# Designing a minibinder against 7,8-dihydroneopterin aldolase

The target is 7,8-dihydroneopterin aldolase from Oceanospirillaceae, an enzyme of folate biosynthesis.

Target sequence: MDTIFIQGLRFDAIIGIYPQERIKKQPMVVDIEMATDIKPAALNNDLDSSINYAAVSEAVIQFCVAAEAELLETLAENLAEYLIREFNISGLRLSIGKPIAVPEAQLVGVKIARGICF

The starting design, a 74-residue minibinder: NEERDRELLREAVIEILEEARKFSNPPLRAILESYVAAFVRKYEKGEMSAEDAIDYMYYHLGKLRSEDEEEANQ

In silico complex, binder last:
Amino acid sequence: MDTIFIQGLRFDAIIGIYPQERIKKQPMVVDIEMATDIKPAALNNDLDSSINYAAVSEAVIQFCVAAEAELLETLAENLAEYLIREFNISGLRLSIGKPIAVPEAQLVGVKIARGICF
Amino acid sequence: NEERDRELLREAVIEILEEARKFSNPPLRAILESYVAAFVRKYEKGEMSAEDAIDYMYYHLGKLRSEDEEEANQ
């Protein structure tokens, strides 16, 4: 099973429950791996037979910015469901993190897998 | 300009640590001090711009100040 991936997708969004988190955006970092078979697109030189990682990236940013979510766990679950449905993804591994929430760490966040195992 | 960036960062650290001393909750003060030190280290290692380090330190000052005020009112 091949994958298409997005690593280190960084953008600012409202996320969290504390009063300051509700009014000021903070950086978020998203990693995605999507199960696919890349052979049809490669053999046909045809974008339409592959997952469009640019479109997925834009959708992730728009979804997270619009959500103004409270919990990362809820955001991750809703985003995964949305991406699977919108892009017809058979299997998805998704990581959402807050790179500045715990400065001593490189990243803190949630990681989930949905759909088929790969 | 590295000298200007370093001076701006130093000024921000001084201001934020002065605000931390006003906290009524010593653990929250210690957390903010630790966070400021971590952002300064990232800048010194070249992992973060001075502008970002300053912005993120003020973000945490605001967040922790609100938490300190809530705990003082309980």

The site comprises two stretches of the target. One runs from Y18 to P27 through loop, a short helix and the start of a strand, and the other is the loop from I100 to E104. The binder's second helix lies against that loop, while its third reaches both stretches.

All structures and binding outcomes here are computed, and none comes from an experiment. Each variant is made from the best design so far, the current lead, and compared with it.

## Y35I

Binder Y35, on the second helix, packs against the target's P103 and E104. Can isoleucine do the same job?

The variant comes out far behind in the prediction, with no reliable placement on the target. A short, branched side chain probably cannot cover the loop as the aromatic ring does.

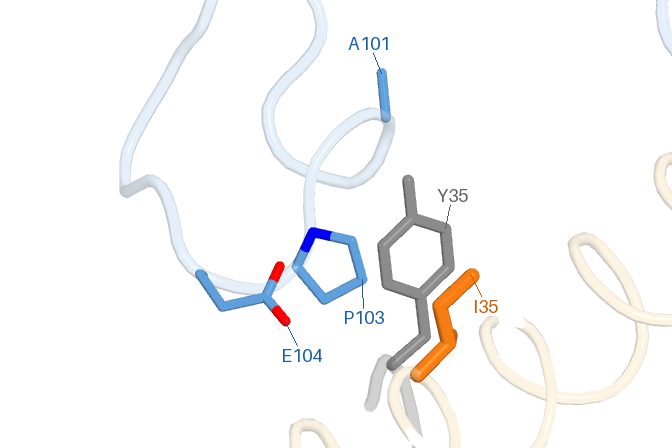
Y35I beside target A101, P103 and E104, with the old side chain gray, the new one orange and target residues blue, as in all the close-ups. Only one of the repeated predictions is pictured each time, with dashes for its possible hydrogen bonds; the discussion ignores those that don't recur across predictions.

## M48Y

Binder M48 sits in a loop and makes no consistent contact with the target. What does a tyrosine do here?

The prediction hardly moves, and M48 stays. Y48 only grazes target R10, P99 and I100, while binder K42 gains a hydrogen bond to the backbone of target A105. These additions seem too marginal to matter.

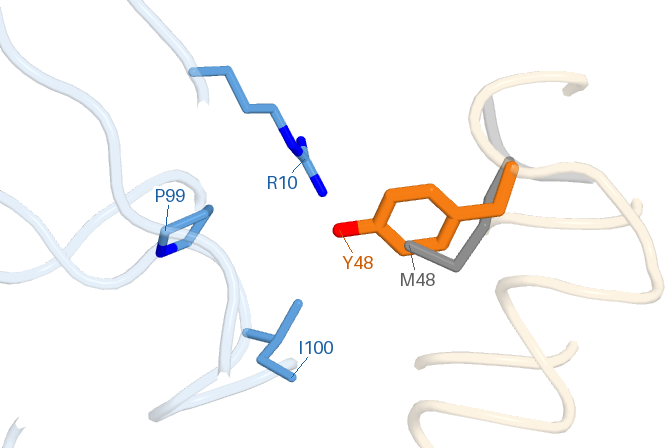
M48Y with target R10, P99 and I100.

## Y59R

On the third helix, binder Y59 packs against target K24 and Q26 and hydrogen-bonds to Q26. How does arginine, also a hydrogen-bond donor, compare?

It is expected to be a much weaker binder, and its position on the target is uncertain. A plausible reason is that it brings a positive charge close to the target's K24.

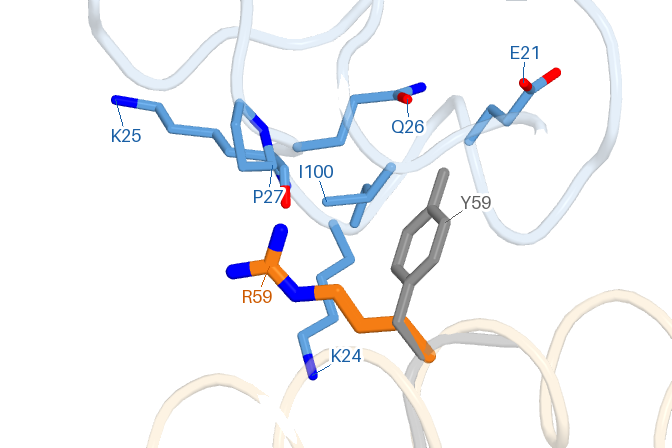
Y59R laid onto the earlier design's pose, with target E21, K24, K25, Q26, P27 and I100.

## S34H

Binder S34, on the second helix, hydrogen-bonds to target E104. Can histidine serve as the partner?

This variant scores far below the current lead, and no dependable complex emerges. The larger ring may be unable to offer a hydrogen bond at the distance and angle that the serine hydroxyl does.

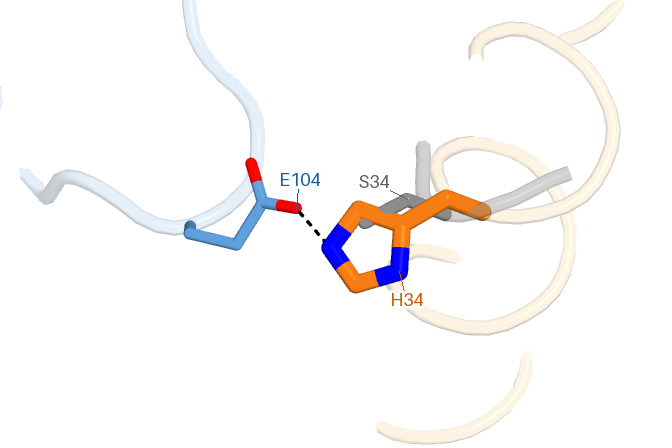
S34H with target E104.

## E70Y

Binder E70, late in the third helix, just brushes target P19. Aromatic rings often stack on proline, so what happens with tyrosine?

The two designs are about level in the prediction, and E70 is retained. Y70 finds no lasting contact, which suggests that this position lies beyond the useful interface.

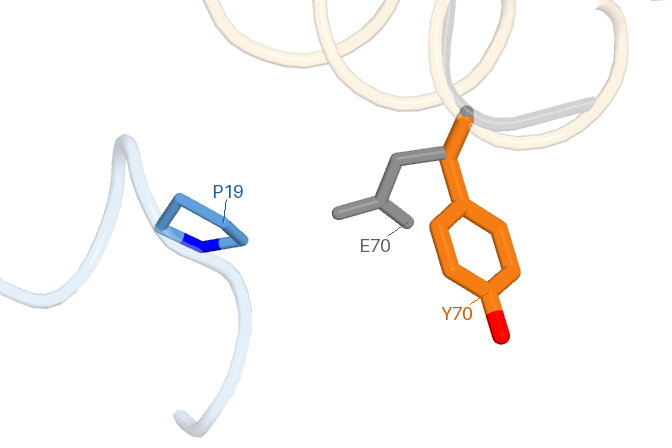
E70Y with target P19.

## G62A

Binder G62, in the third helix, makes only glancing contact with target Q20. Does adding a methyl group matter?

Predicted binding is essentially unchanged, so the lead keeps glycine. A62 does pack against Q20, and alanine generally suits a helix, but so small a contact with a polar residue apparently adds little.

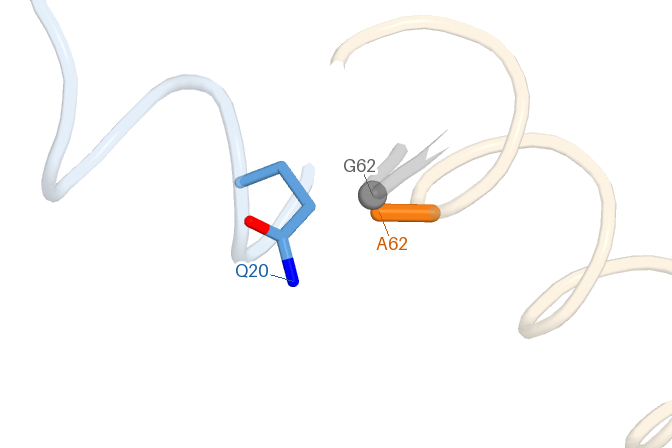
G62A with target Q20.

## Y35L

Binder Y35 still rests on target P103 and E104. Leucine branches farther from the backbone than isoleucine and fits helices better. Does that make a difference?

Leucine also falls far behind the current lead in the prediction, without a trustworthy pose. The likely problem with both substitutions is therefore the loss of tyrosine's reach and flat surface.

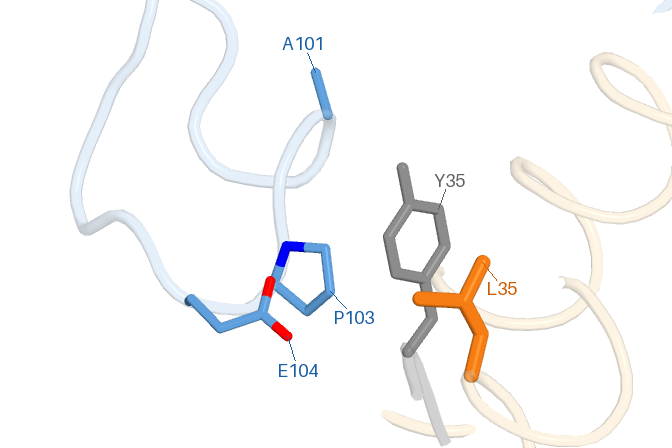
Y35L with target A101, P103 and E104.

## S34A

Alanine keeps binder position 34 small but removes the hydroxyl that bonds to target E104. Is size what counts?

The variant is expected to be a weaker binder, though the drop is smaller than with histidine. Its placement is again uncertain. Together, the two results suggest that the position needs both a compact side chain and a hydrogen-bond donor.

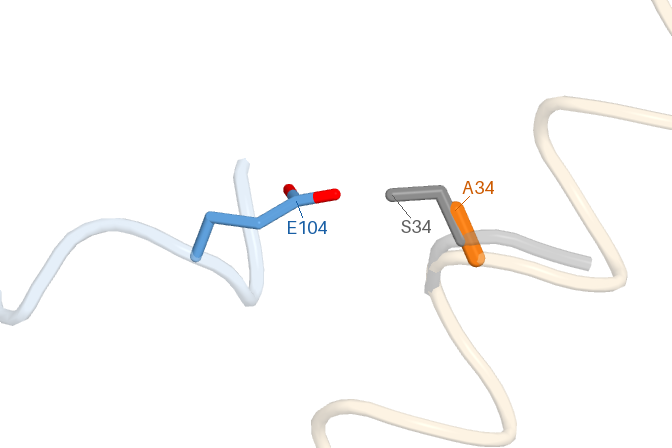
S34A with target E104.

## A38S

Binder A38, a helical turn beyond S34, packs against target P103 and E104. How does a hydroxyl fare here?

A38S scores below the current lead, and the model cannot place it with confidence. A polar group pressed against proline may lose its water without finding a partner, and serine is also less favorable in a helix.

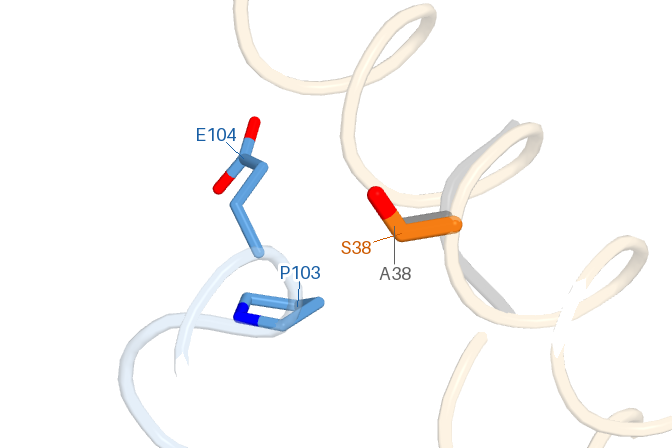
A38S with target P103 and E104.

## Y59M

Methionine at binder position 59 replaces the tyrosine that packs on target K24 and Q26 and hydrogen-bonds to Q26. What follows from a flexible, uncharged side chain?

Y59M comes out far ahead in the prediction and becomes the current lead. M59 packs against K24 and leaves Q26. Elsewhere, binder D55 now packs on K24, binder K42 packs on P103, and binder K63 forms a salt bridge with E21. Binder Y56 loses its hydrogen bond to R10, and binder H60 and K63 stop packing on P103 and Q20, respectively.

Methionine probably fits along the hydrocarbon part of K24 and lets the helix settle differently, without tyrosine's rigid bulk or arginine's charge. With so many shifts, no single contact can take the credit.

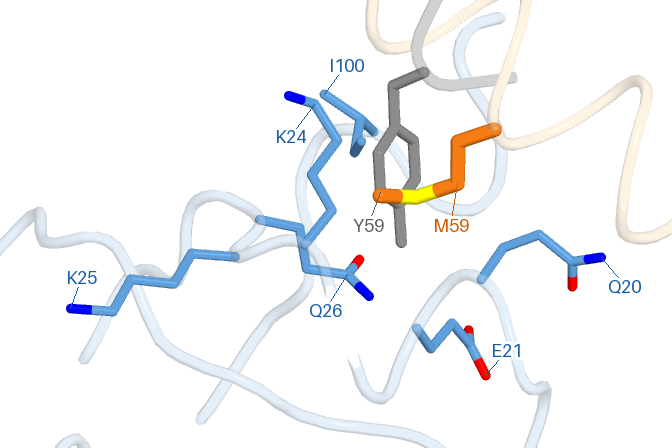
Y59M with target Q20, E21, K24, K25, Q26 and I100.

## Y35I with M59 in place

In the current lead, binder Y35 continues to pack on target P103 and E104. Does the altered interface change the response to isoleucine?

Once more the variant is expected to be a much weaker binder, and Y35 stays. This time its contacts can be read: I35 packs on P103 but no longer on E104. That supports the idea that tyrosine matters for how much of the loop it covers.

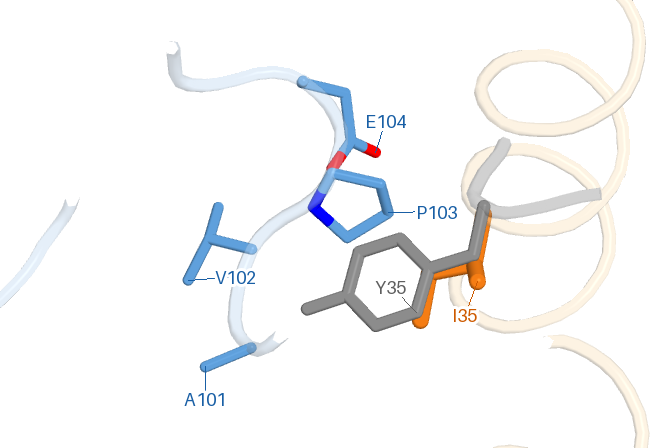
Y35I in the M59 design, with target A101, V102, P103 and E104.

## S66I

Binder S66, on the third helix, has no regular contact with the target. What does a larger, nonpolar residue do here?

S66I scores above the current lead and takes its place, carrying M59 along. I66 packs against target Y18 and P19. Their rings offer a nonpolar surface that serine leaves uncovered, and burying it is the likely source of the gain.

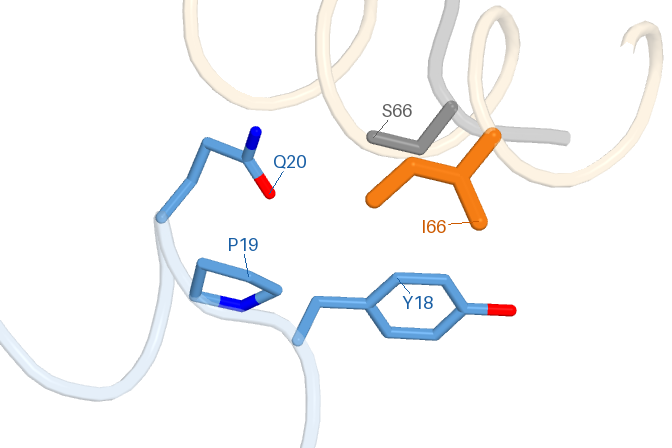
S66I with target Y18, P19 and Q20.

## Y56W

Binder Y56, on the third helix, packs against target P27 and I100. How does a bigger ring system compare?

The prediction shows no real difference, and Y56 remains. W56 keeps those contacts and adds K24 and Q26, while binder M59 picks up Q20. Tyrosine may already cover the surface that matters, so touching more residues need not improve a design.

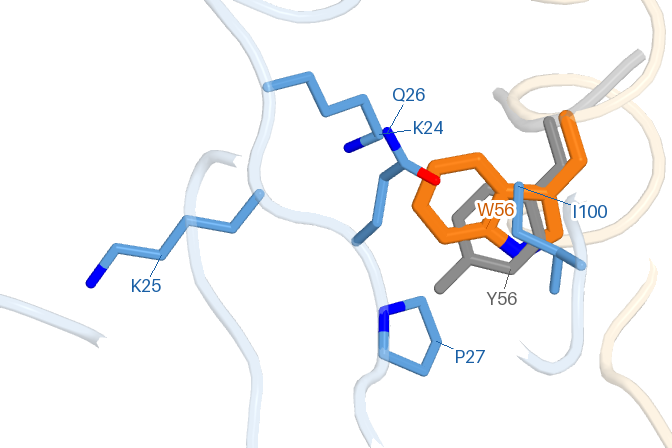
Y56W with target K24, K25, Q26, P27 and I100.

## M48R

In the current lead, binder loop residue M48 lightly touches target I100. What is the effect of a charge at this edge?

The variant lands far behind in the prediction, with no convincing pose. So slight an original contact does not explain the drop. Since neutral tyrosine was tolerated in the starting design, the charge is a suspect, perhaps through repulsion from target R10.

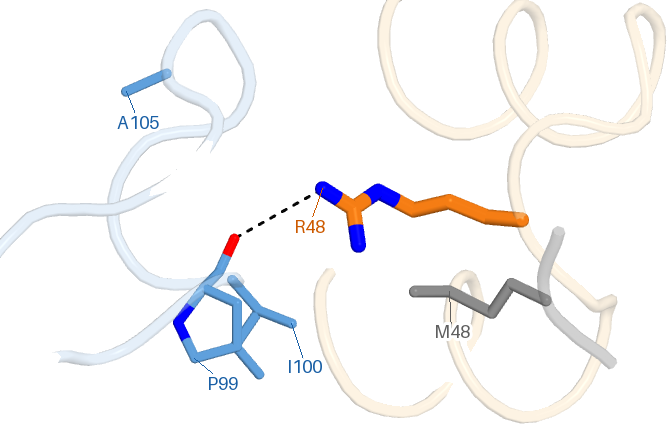
M48R with target P99, I100 and A105.

## F39V

Binder F39, on the second helix, packs against target I100 and P103. Valine is also hydrophobic, but is it interchangeable?

F39V is expected to be a far weaker binder, and the model finds no secure placement for it. Valine is probably too short to span the two residues, leaving a gap in a nonpolar part of the interface.

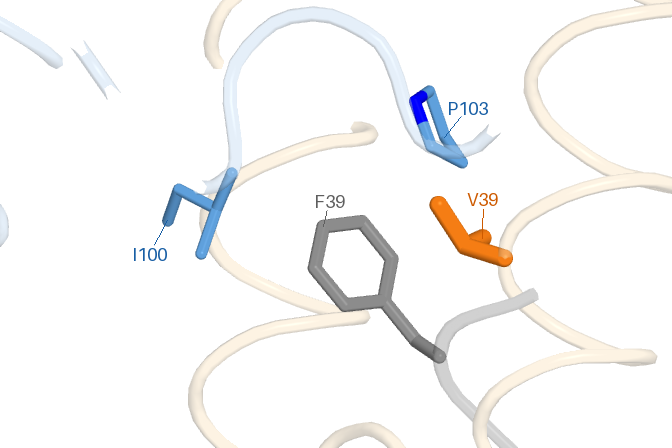
F39V with target I100 and P103.

## K42R

Binder K42, on the second helix, packs on target P103 in the current lead. Arginine keeps the charge and offers more hydrogen-bond donors. Does that matter?

The variant scores about even with the lead, so K42 is kept. R42 still packs on P103 and hydrogen-bonds to the backbone of P99, P103 and A105. These bonds may simply replace ones the loop would make with water.

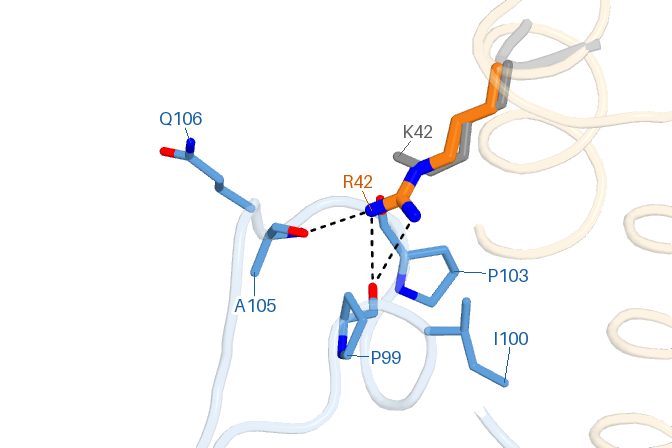
K42R with target P99, I100, P103, A105 and Q106.

## The resulting design

The best design overall is Y59M + S66I. It comes out far ahead of the start in the prediction, and its interface is modelled with confidence. In that model, binder Y35 also reaches target V102, and binder E67 hydrogen-bonds to target Y18.

Final sequence: NEERDRELLREAVIEILEEARKFSNPPLRAILESYVAAFVRKYEKGEMSAEDAIDYMYMHLGKLRIEDEEEANQ

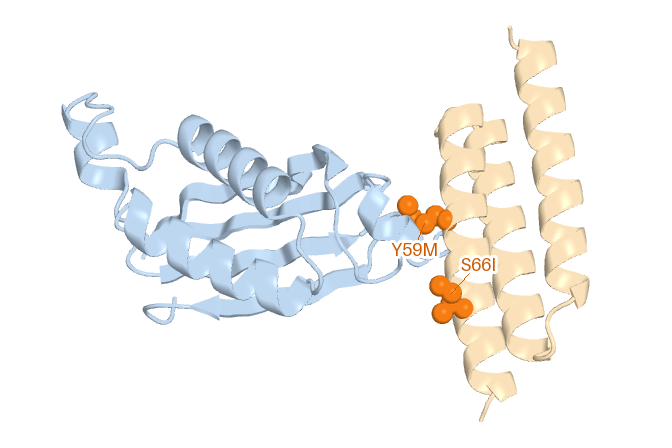
The whole final complex, with the target pale blue, the binder pale orange and the side chains that differ from the start as orange spheres.

## What this target wants from a binder

Against the target's I100 to E104 loop, the predictions favor large aromatic residues at binder positions 35 and 39, a small nonpolar alanine at 38, and serine at 34 to hydrogen-bond with E104. Lysine and arginine do equally well at 42.

Along the third helix, they favor flexible, uncharged methionine at binder position 59 against target K24, and hydrophobic isoleucine at 66 against Y18 and P19. Either tyrosine or tryptophan suits 56, over P27 and I100. The modelled interface also includes salt bridges from binder D55 to K24 and from binder K63 to E21, plus a hydrogen bond from binder H60 to the I100 backbone, though no variant tests these positions.

The predictions argue against trading the aromatic residues at 35 or 39 for smaller aliphatic ones, replacing serine at 34, adding a hydroxyl at 38, or placing arginine at 48 or 59. Extra bulk at 62 or 70 brings no computed benefit, and the added contact that most clearly pays off is one that covers exposed nonpolar surface on the target.